# A minibinder for a MarR family regulator

The target was a bacterial MarR family transcriptional regulator.

Target sequence: MVTPTSLLNLDRQLCFALYSSSLAMTKAYKPLLAELGITYPQYLVMLALWQHSPLGVGELGARLNLDSGTLTPLAKRLQVMGLIDRNRCEHDERNVEISLTAAGKLLQARAEPLPLCILQLTGLQIPQLESLTSQLKTLRDELVANTQTRATAANHSVSPNPNPTPTAEHTPGN

Starting binder: SPLTQREAINLALEGFKVVGDQREKNGGKVTPQTYRDVVRVLSKYSAEQIKQVIDLIKLFFSGELTDDLVALLERRVKEL

In silico complex, binder last:
Amino acid sequence: MVTPTSLLNLDRQLCFALYSSSLAMTKAYKPLLAELGITYPQYLVMLALWQHSPLGVGELGARLNLDSGTLTPLAKRLQVMGLIDRNRCEHDERNVEISLTAAGKLLQARAEPLPLCILQLTGLQIPQLESLTSQLKTLRDELVANTQTRATAANHSVSPNPNPTPTAEHTPGN
Amino acid sequence: SPLTQREAINLALEGFKVVGDQREKNGGKVTPQTYRDVVRVLSKYSAEQIKQVIDLIKLFFSGELTDDLVALLERRVKEL
Repeated sequence: MVTPTSLLNLDRQLCFALYSSSLAMTKAYKPLLAELGITYPQYLVMLALWQHSPLGVGELGARLNLDSGTLTPLAKRLQVMGLIDRNRCEHDERNVEISLTAAGKLLQARAEPLPLCILQLTGLQIPQLESLTSQLKTLRDELVANTQTRATAANHSVSPNPNPTPTAEHTPGN
Repeated sequence: SPLTQREAINLALEGFKVVGDQREKNGGKVTPQTYRDVVRVLSKYSAEQIKQVIDLIKLFFSGELTDDLVALLERRVKEL
């Protein structure tokens, strides 16, 4: 009889490979971003603004796939740091517009080389990087699509999930 | 001879630093001194090697710093 441990070996599981690789990537970014004085979530906000500024908060959230509860604290910290301005629209105070300051624009130059720094740390040749990225995009798209299909089916025909999920609220169906 | 990927990345990063530092001193502008500093970094490299660096940079970047660096590298290639 094959023991259960052979099926649960962390080194053989795709989910752990993804999880641990994501942690390693974040750790690789940390010293590089520390030289810029920002965190990884703050870096993502700045990336979006360096491409398009000004942006409404809603547009910025949509580009980053972040809700307002996550984005607002990030923007407030970046404003305190002098990298962005937050301005209410004259016609609608609920519509907040985010723009780069002069300091925020200058920071872009220091950040533009970061992708090469990361590429070098991965030890991958460019063709290997492109192949891996393509495979990861395919995996993500399949997981998102299949999870949405399962969630839609669960809403129409309830199938309780007896096991807890990482989101403690959800009881996955079977 | 062609640069390795590591050598091309190192040269690109050095170019970014030179141009970036000069832009910070000059309010976001490239100056004749910027080009002279870039040429000094590139002094031992062939036009073909500098083209490799240009191609690498273009794969990964857009932005004002990137555009300035590429323009200076292209100018150097034309002069060689």

All structures and binding effects described here were computed, not measured.

## Helix 3 and the loop after helix 1

Step 1 made Phe60Tyr in binder helix 3, where the phenylalanine lay against target Leu116, Leu119, Ile126 and Leu129. Following this mutation, the complex was predicted to be less stable. No reliable binding mode emerged, possibly because this greasy patch offers a hydroxyl no partner. The starting design remained the current lead.

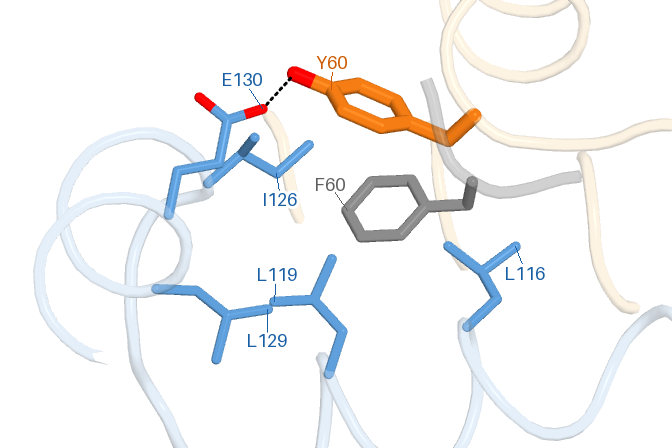
Phe60Tyr with target Leu116, Leu119, Ile126 and Leu129, showing the old side chain in gray, the new in orange and target residues in blue. Throughout, dashed lines are the polar contacts of just the one model drawn; the description keeps to bonds found in a majority of the models.

Step 2, Gly28Asn, replaced a loop glycine that had no consistent target contact. The mutant showed enhanced predicted binding and became the current lead. Asn28 only grazed target Leu106, so contacts hardly explain the gain.

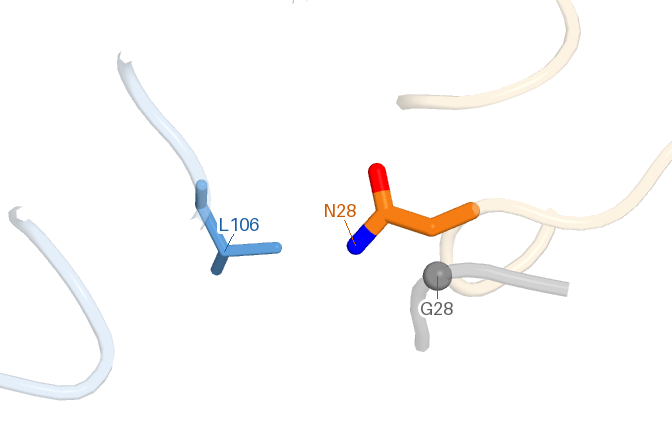
Gly28Asn with target Leu106.

Step 3, Asp55Glu, lengthened a helix 3 side chain that stood clear of the target. Under this mutation, predicted affinity held about steady, and the lead was unchanged. Glu55 also stood clear, probably explaining the tolerance, although binder Phe60 gained target Pro115 and binder Phe61 traded it for target Gln108.

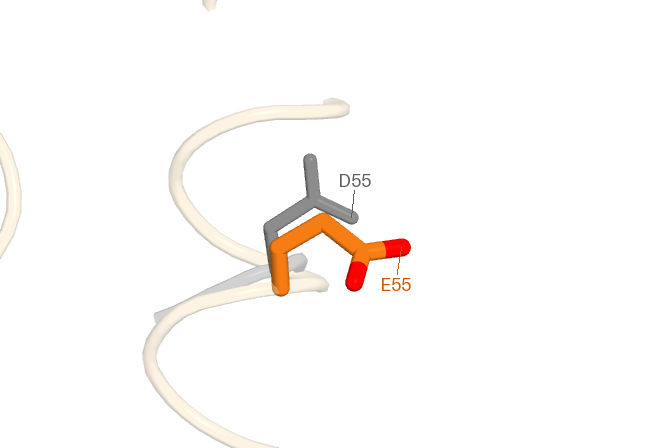
Asp55Glu, with no target residue near enough to draw.

## Helix 1 and the approach to helix 4

Step 4 combined Gln5Ile, Leu13Ser and Asn28His. In helix 1, Gln5 had hydrogen-bonded to the backbone of target Leu124 and Ile126, and Leu13 had touched target Leu116 and Cys117. Asn28 had skimmed target Leu106. The main point about this set was that it greatly weakened the predicted interaction. It gave no dependable pose and was dropped. Losing both a polar anchor and a hydrophobic contact may have been responsible.

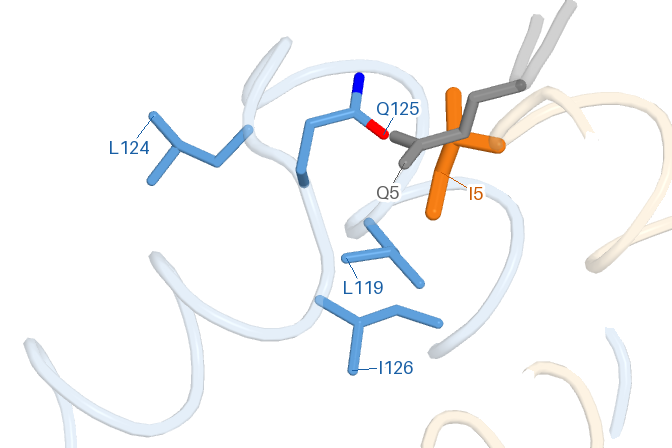
Gln5Ile with target Leu119, Leu124, Gln125 and Ile126.

Step 5 brought together Leu56Phe, Phe61Ser and Asp67Lys. Leu56 in helix 3 had rested on target Leu116, and loop residue Phe61 on target Pro115 and Leu116. Asp67 in helix 4 had no regular partner. Following these mutations, the modelled complex was far more stable, and all three entered the current lead. Phe56 met target Ile126, Ser61 hydrogen-bonded to the backbone of target Glu112, and Lys67 stayed free. The new bond plausibly helped, but this step could not apportion credit.

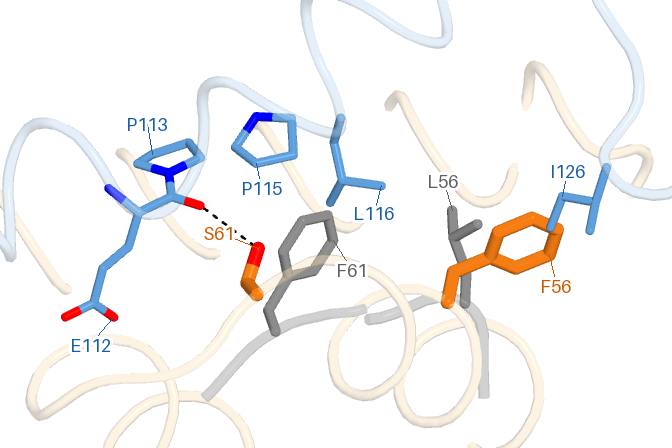
Phe61Ser and Leu56Phe with target Glu112, Pro115, Leu116 and Ile126.

Step 6 made Arg6Gln, Leu13Met and Phe16Pro, all in helix 1. Arg6 had brushed target Gln120, Leu13 had touched target Leu116 and Cys117, and Phe16 had covered target Pro113 and Leu116. The mutant's predicted binding was sharply diminished, and it was discarded. The binder could not be placed reliably. Proline tends to break helices, making it a likely but unproven cause.

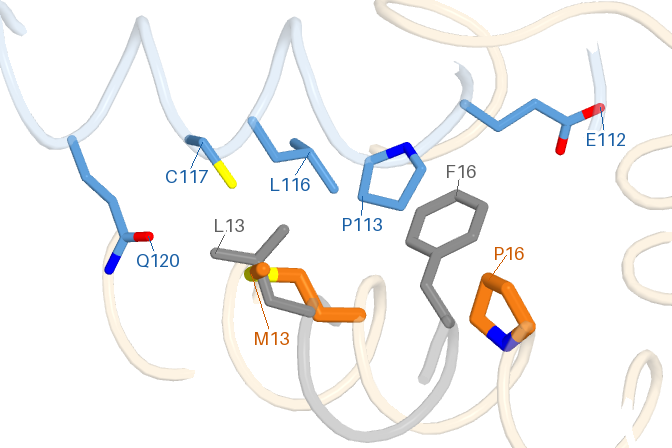
Leu13Met and Phe16Pro with target Pro113, Leu116, Cys117 and Gln120.

Step 7 combined Asn28Ser, Ser62Asp and Thr66Ile. Loop residues Asn28 and Ser62 had lightly touched the target, the former at Leu106 and the latter at Gln108 and Glu112. Thr66 in helix 4 had hydrogen-bonded to target Glu112 through both backbone and side chain. Under these mutations, predicted affinity went down, and the lead stood. Ser28 and Asp62 made no lasting contact, Ile66 kept only the backbone bond, and binder Phe60 left target Leu119, Ile126 and Leu129. Removing a hydroxyl and adding an acid near the target's glutamate may both have hurt.

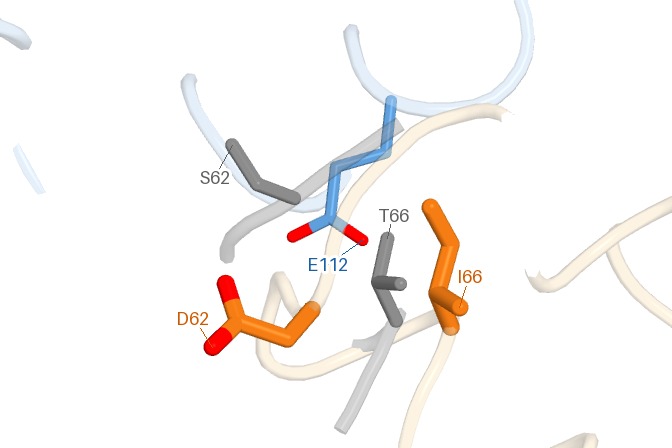
Thr66Ile and Ser62Asp with target Glu112.

## Around target Arg110 to Leu116

Step 8, Glu24Lys, reversed the charge of a helix 1 residue that just reached target Arg110. Its key effect was to weaken the predicted interaction, so it was not kept. Lys24 found no partner, and binder Phe16 lost target Leu116. An attraction to the arginine had probably become a repulsion.

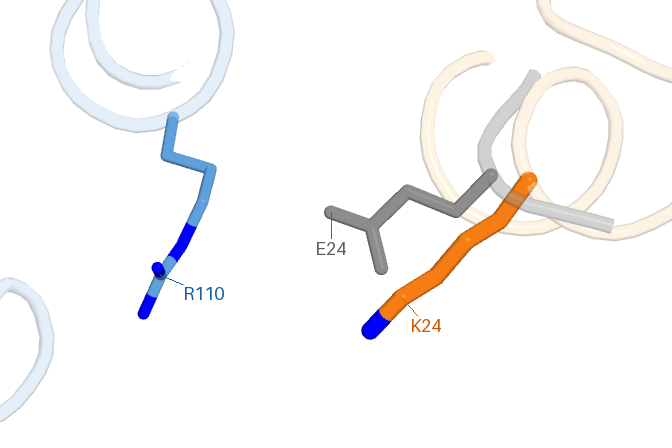
Glu24Lys with target Arg110.

Step 9 made Phe16Leu, Leu59Ala and Leu65Ser. Phe16 had lain on target Pro113 and Leu116, Leu59 in helix 3 on target Ile126, and Leu65 in helix 4 on target Ala109, with a backbone bond to target Glu112. Following these mutations, the complex was predicted to be much less stable, and none was retained. Leu16 held only the proline, Ala59 lost contact, and Ser65 kept just the backbone bond. The combined loss of hydrophobic surface was the likely cost.

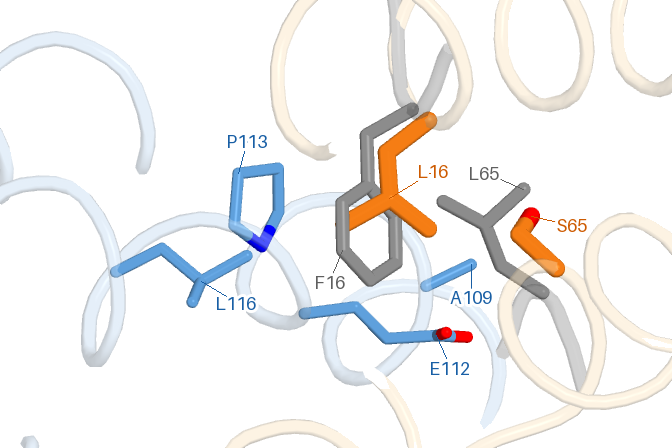
Phe16Leu and Leu65Ser with target Ala109, Glu112, Pro113 and Leu116.

Step 10, Ser61Tyr, replaced the serine bonded to the backbone of target Glu112. The mutant showed diminished predicted binding, and serine stayed. Tyr61 leaned on target Gln108 and Glu112 and hydrogen-bonded to the glutamine, but the backbone bond disappeared and binder Phe60 lost target Leu129. A small hydroxyl side chain apparently fitted better than a ring.

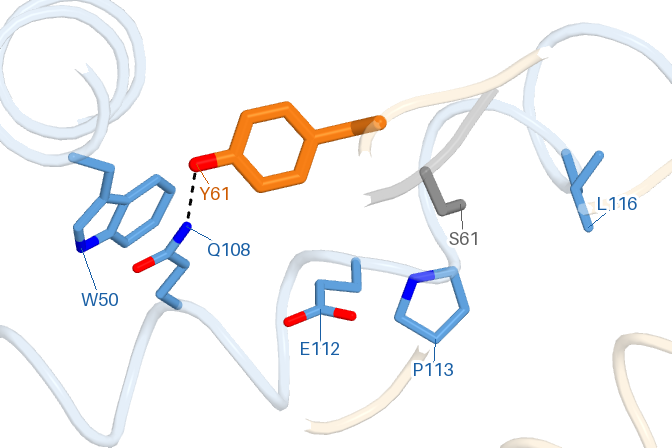
Ser61Tyr with target Trp50, Gln108 and Glu112.

Step 11 made Phe16Val alone, removing the ring from target Pro113 and Leu116. Under this mutation, predicted affinity fell steeply, and the lead was unchanged. Val16 touched only the proline, and binder Ser61 lost its hydrogen bond. Valine probably covered too little surface, and its branched shape suits helices poorly.

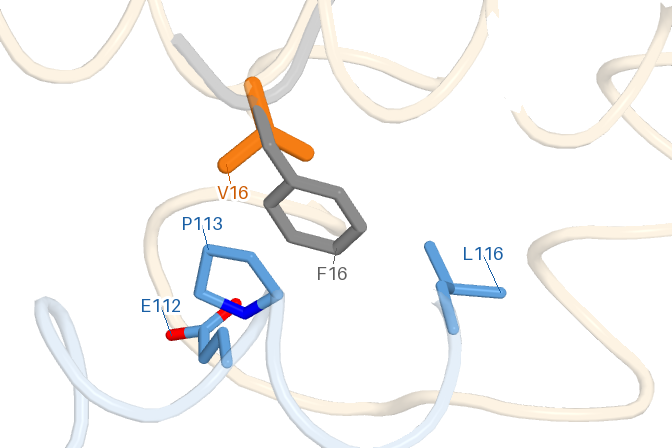
Phe16Val with target Glu112, Pro113 and Leu116.

Step 12, Phe16His, changed the same ring over target Pro113 and Leu116. The thing to know was that it weakened the predicted interaction, though less than valine had, and it was set aside. His16 retained only the proline contact. A flat ring may partly substitute here, while a polar one matches the nonpolar surface less well.

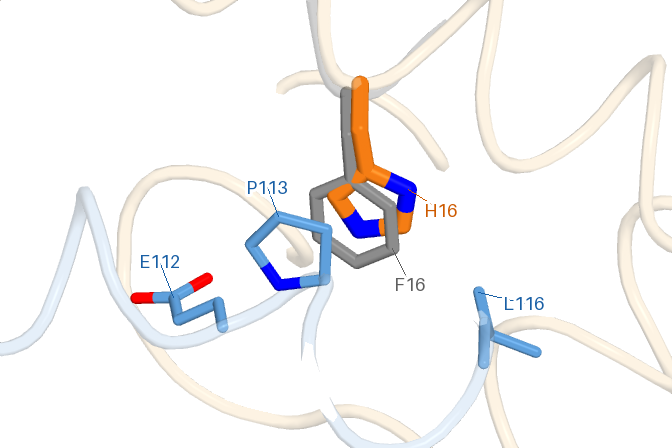
Phe16His with target Glu112, Pro113 and Leu116.

## The hydrophobic patch and its borders

Step 13, Phe56Leu, restored the original residue where phenylalanine had touched target Ile126. Following this mutation, the modelled complex was more stable, and it became the current lead. Leu56 returned to target Leu116, binder Phe16 gave up that contact, and binder Gln5 settled against target Ile126. Leucine seemed the better fit, suggesting that step 5 owed its gain to Phe61Ser, Asp67Lys or both.

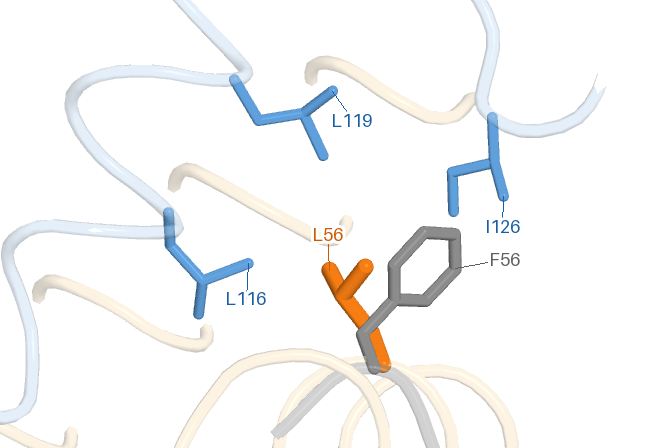
Phe56Leu with target Leu116, Leu119 and Ile126.

Step 14 combined Leu13Val, Leu59Met and Leu65Glu. These leucines had touched target Cys117, Ile126 and Ala109, respectively, with Leu65 also bonding through its backbone to target Glu112. The mutant's predicted binding was greatly diminished, and it was not adopted. All those contacts persisted, so they do not explain the drop. Repulsion between binder Glu65 and target Glu112 is one possibility.

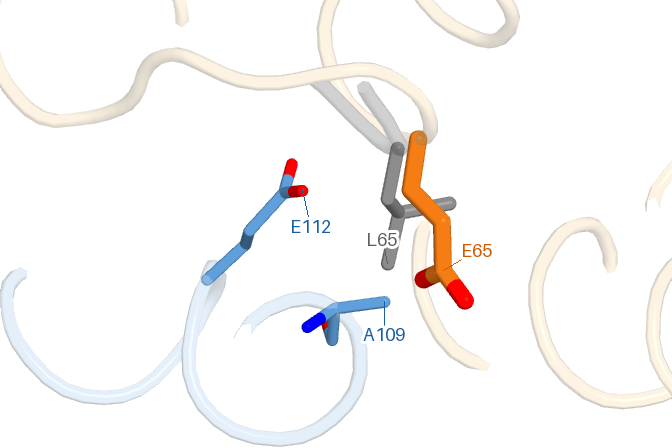
Leu65Glu with target Ala109 and Glu112.

Step 15, Asn10Lys, replaced a helix 1 residue hydrogen-bonded to target Gln120. Under this mutation, predicted affinity stayed about level, and the lead kept asparagine. Lys10 made no regular contact, suggesting that the bond had contributed little.

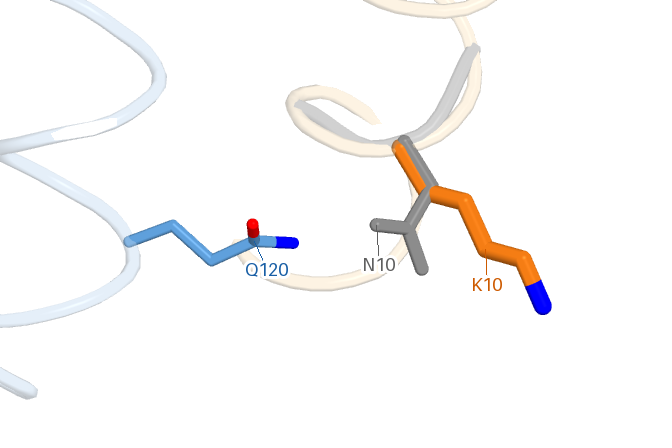
Asn10Lys with target Gln120.

Step 16, Gly63Arg, altered a loop glycine that grazed target Gln108 and Glu112. What mattered was that it weakened the predicted interaction, so glycine stayed. Arg63 lay against the glutamine, but binder Ser61 lost its backbone partner and binder Gln5 no longer packed against target Ile126. The loop may need glycine's flexibility to position the serine.

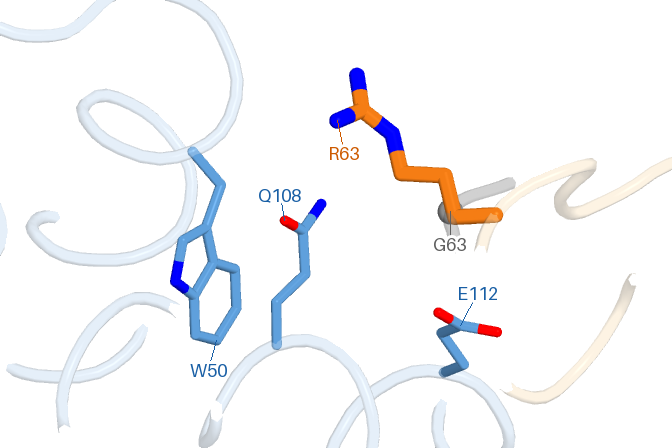
Gly63Arg with target Trp50, Gln108 and Glu112.

Step 17, Leu56Trp, enlarged the residue resting on target Leu116. Following this mutation, the complex was predicted to be less stable, and leucine remained. Trp56 reached target Leu119 and Ile126, while binder Gln5 and Leu59 both lost hold of that isoleucine. As with phenylalanine, the ring probably crowded its neighbors.

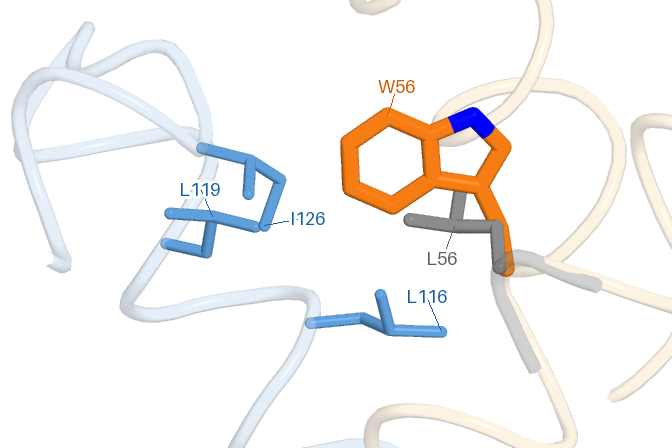
Leu56Trp with target Leu116, Leu119 and Ile126.

Step 18 made Phe16Tyr, Arg23Trp and Asn28Ile. Phe16 had rested on target Pro113, while Arg23 in helix 1 and Asn28 had skimmed target Ala109 and Leu106, respectively. The mutant showed severely diminished predicted binding and was dropped. No credible pose was found, leaving the cause unresolved, though extra bulk along this edge could have interfered.

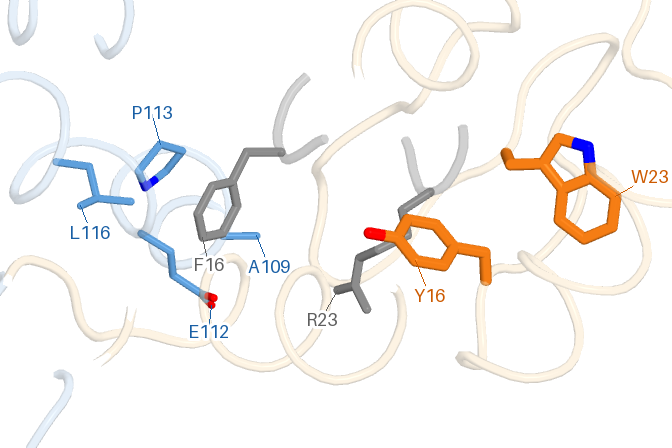
Phe16Tyr and Arg23Trp, laid onto the earlier design's pose, with target Ala109, Glu112, Pro113 and Leu116.

## The whole interface

The best design was the lead from step 13, carrying Gly28Asn, Phe61Ser and Asp67Lys. It was predicted to bind far better than the start, with a confidently modelled interface.

Final binder: SPLTQREAINLALEGFKVVGDQREKNGNKVTPQTYRDVVRVLSKYSAEQIKQVIDLIKLFSSGELTKDLVALLERRVKEL

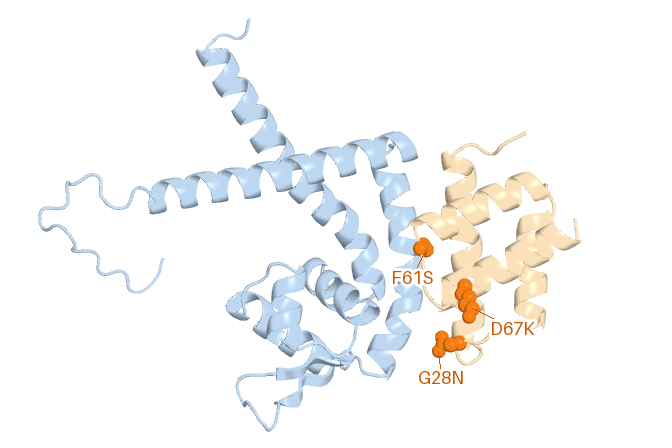
The final complex, with the target pale blue, the binder pale orange and side chains that differ from the start as orange spheres.

The predictions favored a hydrophobic center on target Leu116, Leu119, Ile126 and Leu129, covered by binder Phe60 with Ile9, Leu56 and Leu59. Position 60 preferred phenylalanine to tyrosine, and position 56 preferred leucine to larger rings. Binder Phe16 over target Pro113 outperformed valine and histidine. Binder Leu13 and Leu65 extended the nonpolar surface, though neither was varied alone.

Polar contacts flanked this center. Binder Gln5 held the target backbone at Leu124 and Ile126. Target Glu112 was held by binder Ser61, the Thr66 hydroxyl and the backbone of binder residues 64 to 66. The models also favored Asn28, Gly63 and an acidic residue at binder position 24, facing target Arg110, while tolerating Asn10Lys and Asp55Glu.

The predictions argued against bulk at binder positions 56, 61 and 63, and against smaller or more polar residues at 16. Less certainly, they disfavored proline within helix 1 and added acids near target Glu112.